The target is part of the Arabidopsis protein ATHB-14 (UniProt O04291): DANNPAGLLSIAEEALAEFLSKATGTAVDWVQMIGMKPGPDSIGIVAISRNCSGIAARACGLVSLEPMKVAEILKDRPSWLRDCRSVDTLSVIPAGNGGTIELIYTQMYAPTTLAAARDFWTLRYSTCLEDGSYVVCERSLTSATGGPTGPPSSNFVRAEMKPSGFLIRPCDGGGSILHIVDHVDLDAWSVPEVMRPLYESSKILAQKMTVAALRHVRQIAQETSGEVQ

The starting antibody Fv, numbered sequentially along each chain: VH: QVQLVQSGAEVKKPGASVKVSCKGSGYTFTAYYMYWVRQAPGQGLEWIGYINPNSGATTYNQKFKDRATMTVDKSISTAYMELSRLRSDDTAVYYCTRSGSEYPFYMDVWGQGTLVTVSS VL: DIVMTQSPDSLAVSLGERATINCKSSQSVFYSSNNKNYLTWYQQKPGQPPKLLIYWASTRESGVPDRFSGSGSGTDFTLTISSLQAEDVAVYHCQQYYSLPFTFGQGTKLEIK

Predicted complex (target, then binder):
């Protein structure tokens, strides 16, 4: 029941499709971030959504690690996202064709003293595409999606992650092109109307997640390939 | 009008491979999963697997995993299923069929079927 | 794998009479999170591909006559044709889509008595 493989796989495949359309397509109306400069440490394209529910951020950049290694690094969210308090993987379900479905409970530190700390109950789907690309995508499980009920959120406000994640494409000659989408809804209903400017904290979080992930992977790649003295 | 049109009948020898095509029309090809199902003469239906035509992601029945390959060419709204190392018990009508929703649930539209005969 | 077992393997029913076909699954195909039974019925006439009749155990596909109905939950399901007509001669298949691999019943051949 709670671990219905076909139902969970259906949720996972839908999340994958929506994520890919955001990562490489025009499914969301993106506004490119002003002031991002090209250079060795630059983030390729950084954009923030408009005219969609919640806040979405997108980034793209080159990294000098193979796709599987990048995926492995980014699945360890506390290692690269400072605001992540804990990640607890409650279930791991093999999917056909080598994929993996994980049911994950994540707790975040409060972004400000005026906003409650959020938690997330999510399905994370990891798989390898036919062209050698790796995908790690994730979305919240809610009553609308189906799937098992998560842990109770005492002391946290349950937030929603819309299909988000990493598309990691191999490059000729080695390395990867990393595409990142972070799409979150921090449940503005829990924030009093006078505090609605705190929606900027949701925008900042989405942007921080995309930039932190890319910078972390690049730092590891530099340490590995450069053999820093 | 939603329609799935498959390639014509094939006669193959044991050990060969066959590739069946399935062209979809009248709907958004990339929005619905595509299944492959076969039916040996006088027998029941057997699910081979499904493919997400947008991402190309595939899921196979373990029975076929080492011999079947499902692909799509979304530029021409066409799905393919290739079965290798054919045996006489692979003789069957092979159907493509699409999901009745954007989820890989029930199957609402079926192709006309492609007879594959494997004989020495 | 979930084994789907239909009964009977074949039956003959007079025109205008009720036909009843049973399908049992080796495991429950009911998913409590969405209150749905992941079970489908198909009709297959000679020389034709299967045609969807009923999904979610009891939801009739568009264009399917009212005489077809599906019922049951969990492991036990029934397809009923309330007043058999000549064009209903076919093999009927049940199928679960609850877990992989998707599996079909062996089929029930329905004939006019």
């Amino acid at each position: 029941d709670a671990n219905n493989p076909a139902g969970l796989l259906s949720i996972a495949e839908e999340a994958l499709a929506e994520f890919l359309s955001k990562a490489t397509g025009t499914a969301v109306d993106w506004v490119q971030m002003i002031g991002m400069k090209p250079g060795p440490d630059s983030i390729g394209i950084v954009a923030i959504s408009r005219n969609c529910s919640g806040i979405a951020a997108r980034a793209c950049g080159l990294v000098s690690l193979e796709p599987m290694k990048v995926a492995e690094i980014l699945k360890d969210r506390p290692s690269w996202l400072r605001d992540c308090r804990s990640v607890d993987t409650l279930s791991v379900i093999p999917a056909g064709n080598g994929g993996t479905i994980e049911l994950i409970y994540t707790q975040m530190y409060a972004p400000t003293t005026l906003a409650a700390a959020r938690d997330f109950w999510t399905l994370r789907y990891s798989t390898c595409l036919e062209d050698g690309s790796y995908v790690v995508c994730e979305r919240s499980l809610t009553s609308a999606t189906g799937g098992p009920t998560g842990p109770p959120s005492s002391n946290f406000v349950r937030a929603e992650m819309k299909p988000s994640g990493f598309l990691i494409r191999p490059c000729d000659g080695g390395g990867s092109i990393l595409h990142i989408v972070d799409h979150v809804d921090l449940d503005a209903w829990s924030v009093p109307e006078v505090m609605r400017p705190l929606y900027e904290s949701s925008k900042i979080l989405a942007q921080k997640m995309t930039v932190a992930a890319l910078r972390h992977v690049r730092q590891i790649a530099q340490e590995t390939s450069g053999e820093v003295q | 009008q939603v329609q799935l049109v498959q390639s014509g009948a094939e006669v193959k020898k044991p050990g060969a491979s066959v590739k069946v095509s399935c062209k979809g029309s009248g709907y958004t090809f990339t929005a619905y999963y595509m299944y492959w199902v076969r039916q040996a003469p006088g027998q029941g239906l057997e699910w081979i697997g499904y493919i997400n035509p947008n991402s190309g992601a595939t899921t196979y029945n373990q029975k076929f995993k080492d011999r079947a390959t499902m692909t799509v060419d979304k530029s021409i709204s066409t799905a393919y299923m290739e079965l290798s190392r054919l045996r006489s018990d692979d003789t069957a009508v092979y159907y493509c069929t699409r999901s009745g929703s954007e989820y890989p649930f029930y199957m609402d539209v079926w192709g006309q079927g492609t007879l594959v005969t494997v004989s020495s | 794998d979930i084994v789907m077992t239909q009964s009977p393997d074949s039956l003959a029913v007079s025109l205008g009479e009720r036909a009843t076909i049973n399908c049992k699954s080796s495991q429950s195909v009911f998913y409590s999170s969405n209150n749905k039974n992941y079970l489908t019925w198909y009709q297959q006439k000679p020389g034709q591909p299967p045609k969807l009749l009923i999904y979610w155990a009891s939801t009739r596909e568009s264009g399917v006559p009212d005489r077809f109905s599906g019922s049951g939950s969990g492991t036990d399901f029934t397809l009923t044709i309330s007043s058999l007509q000549a064009e209903d001669v076919a093999v009927y298949h049940c199928q679960q889509y609850y877990s992989l691999p998707f599996t079909f019943g062996q089929g029930t051949k329905l004939e006019i008595k």

All structures and binding changes here come from a model's predictions, not from measurement.

## Variant 1

Q: The starting design has no reliable pose, so its contacts are unknown. Is it a worse binder after heavy-chain Phe105Ser, in CDR-H3?

A: No, it is predicted to bind just as poorly. Trading the ring for a small hydroxyl still gives no dependable pose, and the starting design remains the current lead.

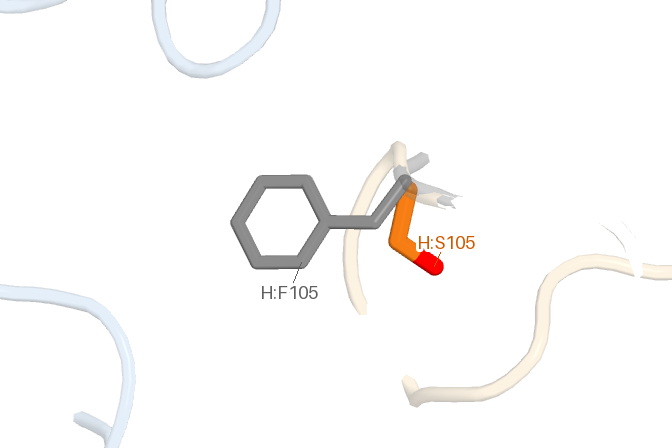
Heavy-chain Phe105Ser, with the old side chain gray and the new orange; target residues, blue in the other close-ups, are too distant to appear. Here and below, any dashes link polar atoms that lie close in one sampled model; the text follows the consensus of the predictions, so the two can differ.

## Variant 2

Q: With the pose still unsettled, is binding impaired by heavy-chain Ala57Gly in CDR-H2, heavy-chain Tyr103Ser and Phe105His in CDR-H3, and light-chain Phe30Leu in CDR-L1?

A: Not at all; predicted binding is greatly enhanced, and this becomes the current lead. Heavy-chain Ser103 and His105 both hydrogen-bond to Asp88, on a target strand. His105 also bonds to the backbone of target Thr89 and rests against Leu90. Heavy-chain Gly57 grazes target Thr149, while light-chain Leu30 makes no lasting contact. Polar donors probably suit the acidic strand better than the bulkier aromatics, though no mutation can take the credit alone.

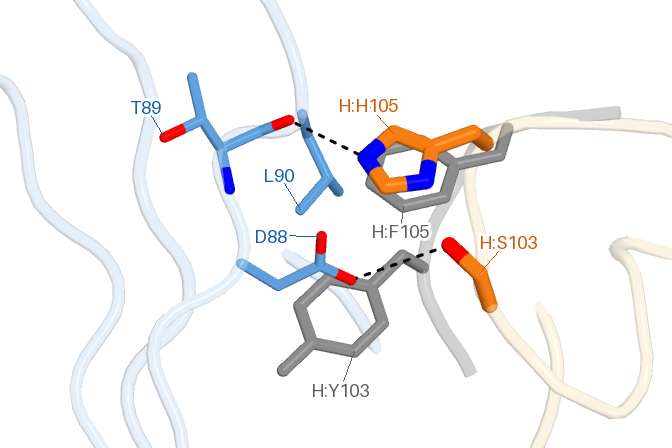
Heavy-chain Phe105His and Tyr103Ser beside target Asp88, Thr89 and Leu90.

## Variant 3

Q: Heavy-chain His105 holds that strand, heavy-chain Ala31 in CDR-H1 brushes target Pro152 and Ser154, and light-chain Phe102 in CDR-L3 has no regular target partner. Do heavy-chain Ala31Gly and His105Gln, with light-chain Phe102Leu, reduce affinity?

A: Probably; modelled affinity seems to decrease. Gln105 keeps the Thr89 and Leu90 contacts but loses the Asp88 bond. Gly31 brushes only Pro152, and Leu102 stays unengaged. Light-chain Ser99 loses its bond to the target's Val92 backbone, while heavy-chain Gln62 gains one to target Asp1. Histidine's ring may fit the strand better than flexible glutamine.

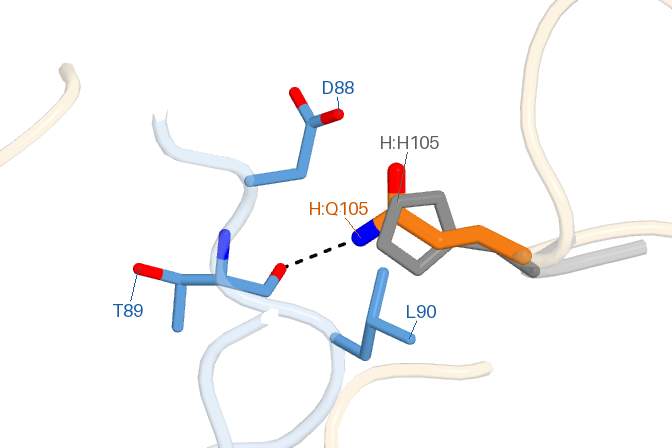
Heavy-chain His105Gln with target Asp88, Thr89 and Leu90.

## Variant 4

Q: Heavy-chain Ser55, in CDR-H2, lightly touches target Thr149. What's the verdict on heavy-chain Ser55Tyr and Ala31Gly with light-chain Phe102Leu?

A: Mildly unfavourable, with slightly weaker predicted binding. Tyr55 only skims target Ser153. The heavy chain gains hydrogen bonds to target Pro151, Asn3 and Asp1, but its Pro104 stops packing against target Leu90, and the light chain loses bonds to target Ser91 and Val92. The bulky ring may tip the antibody away from the strand.

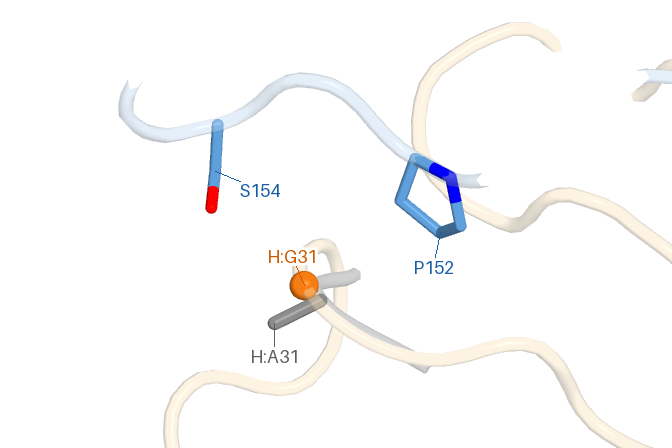
Heavy-chain Ala31Gly near target Pro152 and Ser154.

## Variant 5

Q: Heavy-chain Gly57 grazes target Thr149, and heavy-chain His105 spans target Asp88 to Leu90. Should we worry that Gly57Tyr and His105Arg might wreck binding?

A: Yes, binding is predicted to worsen sharply, and no reliable pose remains. Arginine's charge might seem to suit Asp88, but either enlarged side chain could crowd the interface.

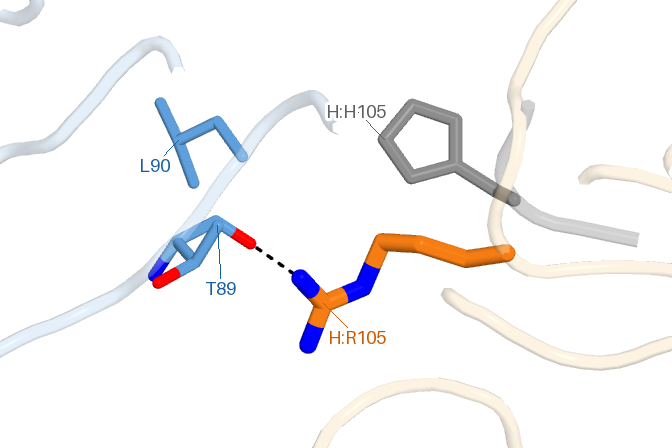
Heavy-chain His105Arg with target Thr89 and Leu90.

## Variant 6

Q: Heavy-chain Asn54, in CDR-H2, just reaches target Pro152. Do heavy-chain Asn54Asp and Ala31Gly, with light-chain Phe102Leu, make a worse binder than the current lead?

A: No, it is predicted to bind about the same, and the lead stays. Asp54 skims target Pro152 and Ser153, neither of which offers a complementary charge. Heavy-chain Tyr33 loses packing against target Thr149 and Pro152, and heavy-chain Lys65 loses its salt bridge to target Asp1, at no apparent cost.

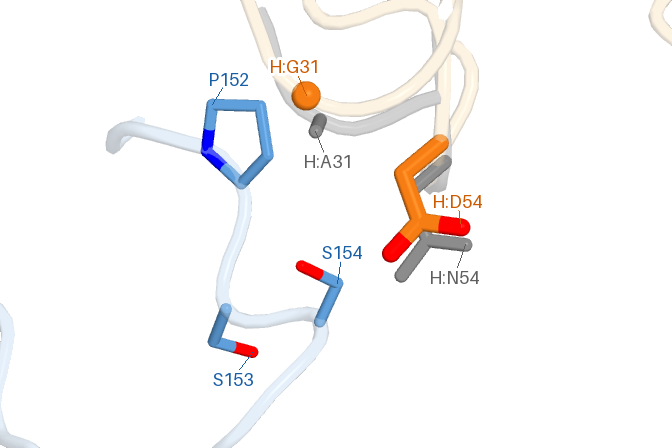
Heavy-chain Asn54Asp and Ala31Gly beside target Pro152, Ser153 and Ser154.

## Variant 7

Q: Heavy-chain Ser103 hydrogen-bonds to target Asp88. Is binding impaired by heavy-chain Ser103Lys and Ala31Gly with light-chain Phe102Leu?

A: No, predicted binding is slightly enhanced, and all three mutations carry forward. Lys103 only grazes Asp88, and the light-chain bonds to target Ser91 and Val92 disappear, so the contacts don't explain the gain. Attraction between lysine and aspartate is plausible, since the other two mutations bring no gain in earlier combinations.

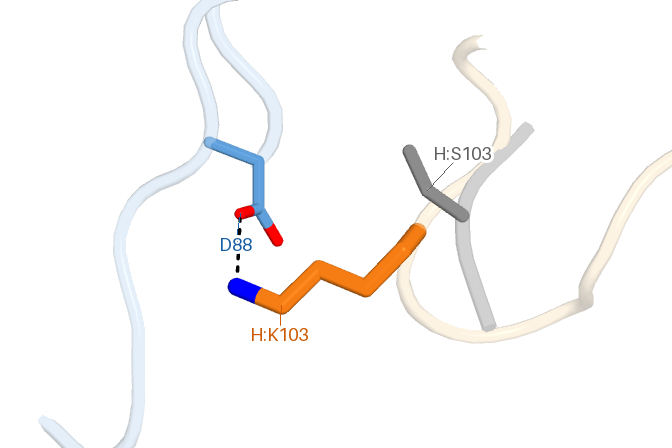
Heavy-chain Ser103Lys near target Asp88.

## Variant 8

Q: Heavy-chain Gly57 and Lys103 lightly touch target Thr149 and Asp88, respectively. Do Gly57Ser and Lys103Ser reduce affinity?

A: Yes, computed affinity decreases. Yet Ser103 bonds to Asp88 and packs against it and target Tyr105, while heavy-chain Ser57, Asn52, Thr58 and Thr59 all gain contact with Thr149. These additions don't account for the decline; losing the positive charge might.

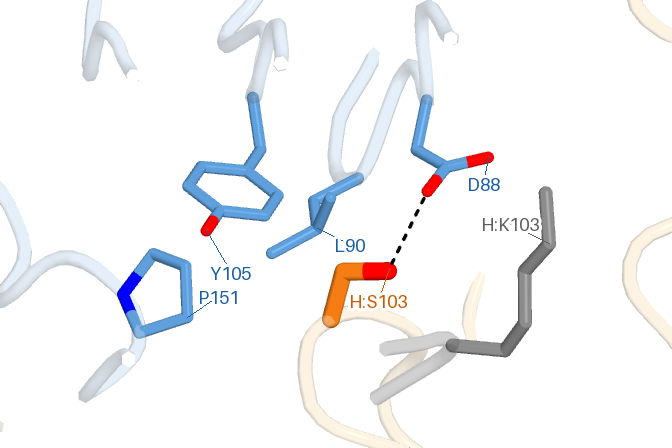
Heavy-chain Lys103Ser with target Asp88, Leu90, Tyr105 and Pro151.

## Variant 9

Q: Heavy-chain Gly31 skims target Pro152, and heavy-chain Lys103 skims target Asp88. What's the verdict on Gly31Ser with Lys103Ser?

A: Neutral. Predicted binding is essentially unchanged, and the current lead stays. Ser103 has no persistent contact here, but Ser31 hydrogen-bonds to target Ser154, which may offset the loss of lysine.

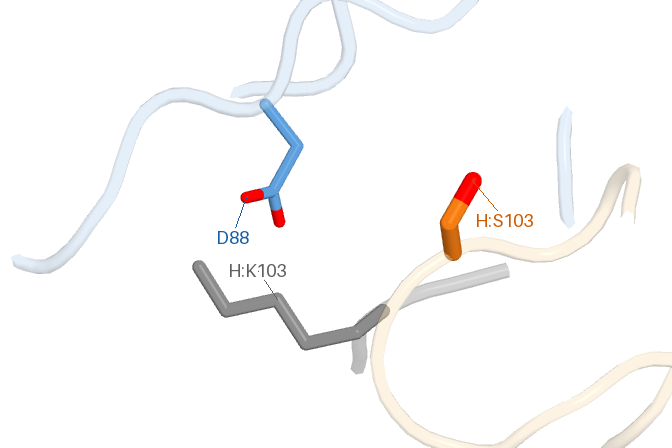
Heavy-chain Lys103Ser and target Asp88.

## Variant 10

Q: Heavy-chain Ser99, in CDR-H3, has no stable contact with the target. Should we worry about pairing heavy-chain Ser99Gly with Lys103Ser, beside target Asp88?

A: Yes, binding is predicted to worsen. Gly99 remains unengaged. Heavy-chain Ser103 and His105 bond to Asp88, and heavy-chain Gln62 and Pro104 gain contacts with target Asp1 and Pro151, respectively. The cost may lie instead in the missing charge, or in glycine loosening the loop.

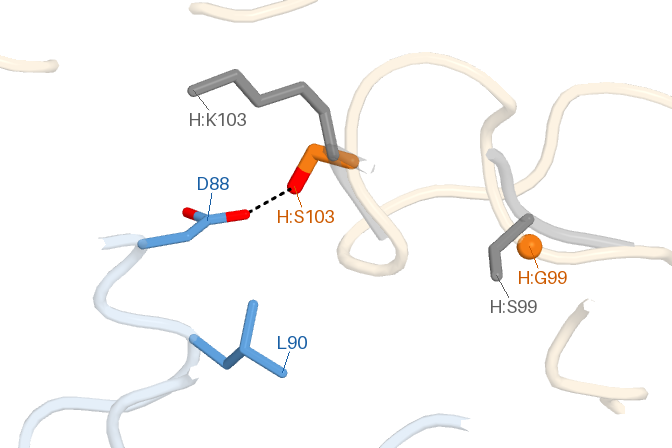
Heavy-chain Lys103Ser and Ser99Gly with target Asp88 and Leu90.

## Variant 11

Q: Heavy-chain Gly31 and Asn54 graze the target loop around Pro152. In CDR-H3, Glu102 has no steady partner and Pro104 brushes target Leu90. Is this a worse binder after heavy-chain Gly31Asp, Asn54Tyr, Glu102Gln and Pro104Ala?

A: No, it is predicted to bind slightly better and becomes the current lead. Asp31 hydrogen-bonds to target Ser154, and Tyr54 lies against Pro152 and Ser154. Gln102 skims target Leu90, Tyr105, Pro151 and Pro152, while Ala104 still brushes Leu90. Heavy-chain Lys103 now bonds to target Ser86 and forms a salt bridge with Asp88. Aromatic packing on proline and less negative charge near Asp88 could both help, but neither is tested alone.

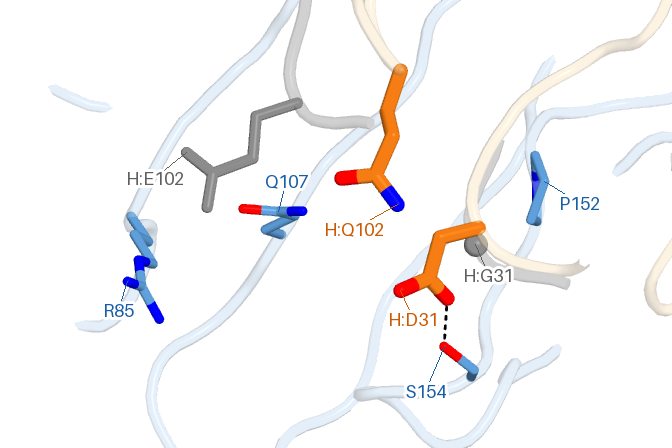
Heavy-chain Glu102Gln and Gly31Asp with target Arg85, Gln107, Pro152 and Ser154.

## Variant 12

Q: Heavy-chain Gly57 still grazes target Thr149. Is binding impaired by Gly57Thr?

A: No, predicted binding is preserved, and the current lead keeps glycine. Thr57 hydrogen-bonds to Thr149, perhaps merely replacing a bond to water.

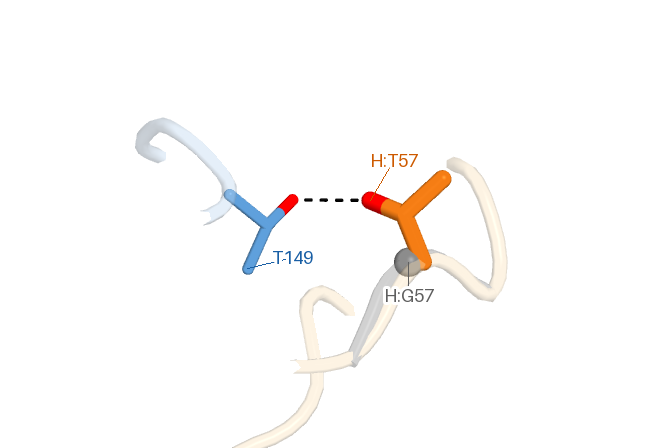
Heavy-chain Gly57Thr beside target Thr149.

## Variant 13

Q: Heavy-chain Ser55 brushes target Thr149, while heavy-chain Lys103 engages target Ser86 and Asp88. Do Ser55His and Lys103Asn reduce affinity?

A: No, modelled affinity seems steady, and neither is kept. His55 also brushes Thr149. Asn103 packs against Asp88 and hydrogen-bonds to it, and heavy-chain Tyr33 gains packing against target Leu90. In this setting, a neutral donor can apparently stand in for lysine.

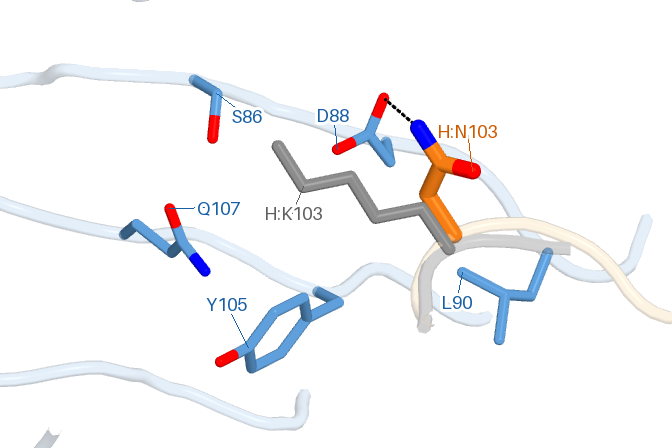
Heavy-chain Lys103Asn with target Ser86, Asp88, Leu90, Tyr105 and Gln107.

## Variant 14

Q: Heavy-chain Thr97, at the base of CDR-H3, has no lasting target contact; heavy-chain Gln102 skims target Leu90, Tyr105, Pro151 and Pro152; light-chain Ser99, in CDR-L3, grazes target Val92. What's the verdict on heavy-chain Thr97Ala and Gln102Ser with light-chain Ser99Asn?

A: Neutral for predicted binding, so the current lead stays. Ala97 remains unengaged, and Ser102 keeps its light contacts except Pro152. Asn99 bonds to the Val92 backbone, and heavy-chain Tyr33 gains Leu90. These may be exchanges too small to matter.

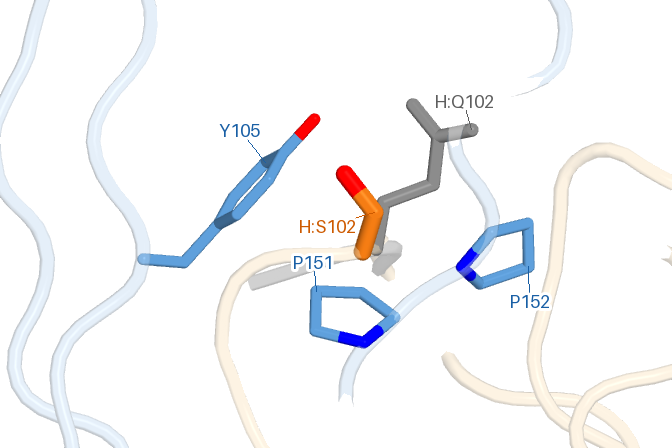
Heavy-chain Gln102Ser near target Tyr105, Pro151 and Pro152.

## Variant 15

Q: Starting from those same contacts, should we worry about heavy-chain Thr97Ala and Gln102Met with light-chain Ser99Asn?

A: No, they seem to leave predicted binding alone, and none carries forward. Met102 adds a light touch on target Gln107, the Val92 and Leu90 gains recur, and light-chain Tyr31 bonds to target Lys75. Meanwhile, heavy-chain Tyr33 loses its bonds to the target's Thr149 and Gly150 backbone, and heavy-chain Lys103 loses target Ser86. Gains and losses plausibly cancel.

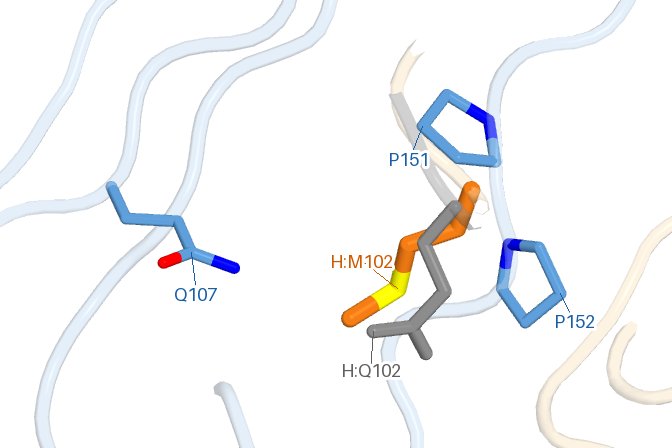
Heavy-chain Gln102Met near target Gln107, Pro151 and Pro152.

## What the target wants

Variant 11 is the best overall, predicted to bind far better than the start: VH: QVQLVQSGAEVKKPGASVKVSCKGSGYTFTDYYMYWVRQAPGQGLEWIGYINPYSGGTTYNQKFKDRATMTVDKSISTAYMELSRLRSDDTAVYYCTRSGSQKAHYMDVWGQGTLVTVSS VL: DIVMTQSPDSLAVSLGERATINCKSSQSVLYSSNNKNYLTWYQQKPGQPPKLLIYWASTRESGVPDRFSGSGSGTDFTLTISSLQAEDVAVYHCQQYYSLPLTFGQGTKLEIK

It carries heavy-chain Ala31Asp, Asn54Tyr, Ala57Gly, Glu102Gln, Tyr103Lys, Pro104Ala and Phe105His, plus light-chain Phe30Leu and Phe102Leu.

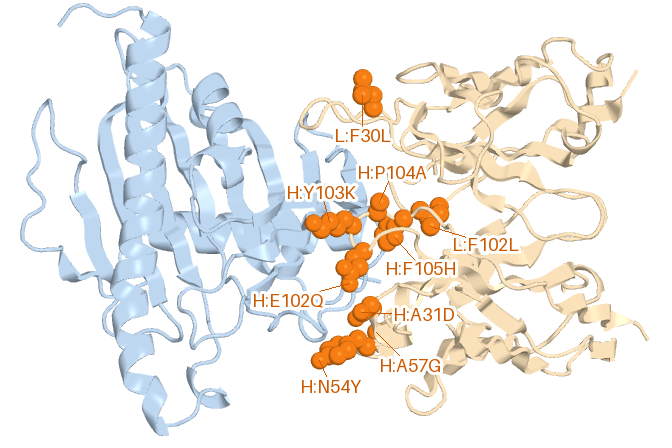
The final complex, with the target pale blue, the antibody pale orange and mutated side chains as orange spheres.

The predictions favor gripping two target surfaces. Along the Ser86–Val92 strand, they favor lysine or asparagine at heavy-chain 103, facing target Asp88, and histidine at heavy-chain 105, against target Leu90. Light-chain Tyr31, Tyr38 and Tyr98 extend that grip through packing and hydrogen bonds.

On the Pro148–Ser154 loop, they favor aromatic packing and bonds to the backbone, supplied by heavy-chain Tyr33, Tyr50, Asn52 and Thr59, with light-chain Leu100 against target Pro148. The best combination adds a ring at heavy-chain 54 and a hydrogen-bonding side chain at heavy-chain 31.

They disfavor bulky residues at heavy-chain 57 and 105 together and, usually, combinations that trade heavy-chain Lys103 for serine. Extra hydrogen bonds alone do not reliably improve predicted binding.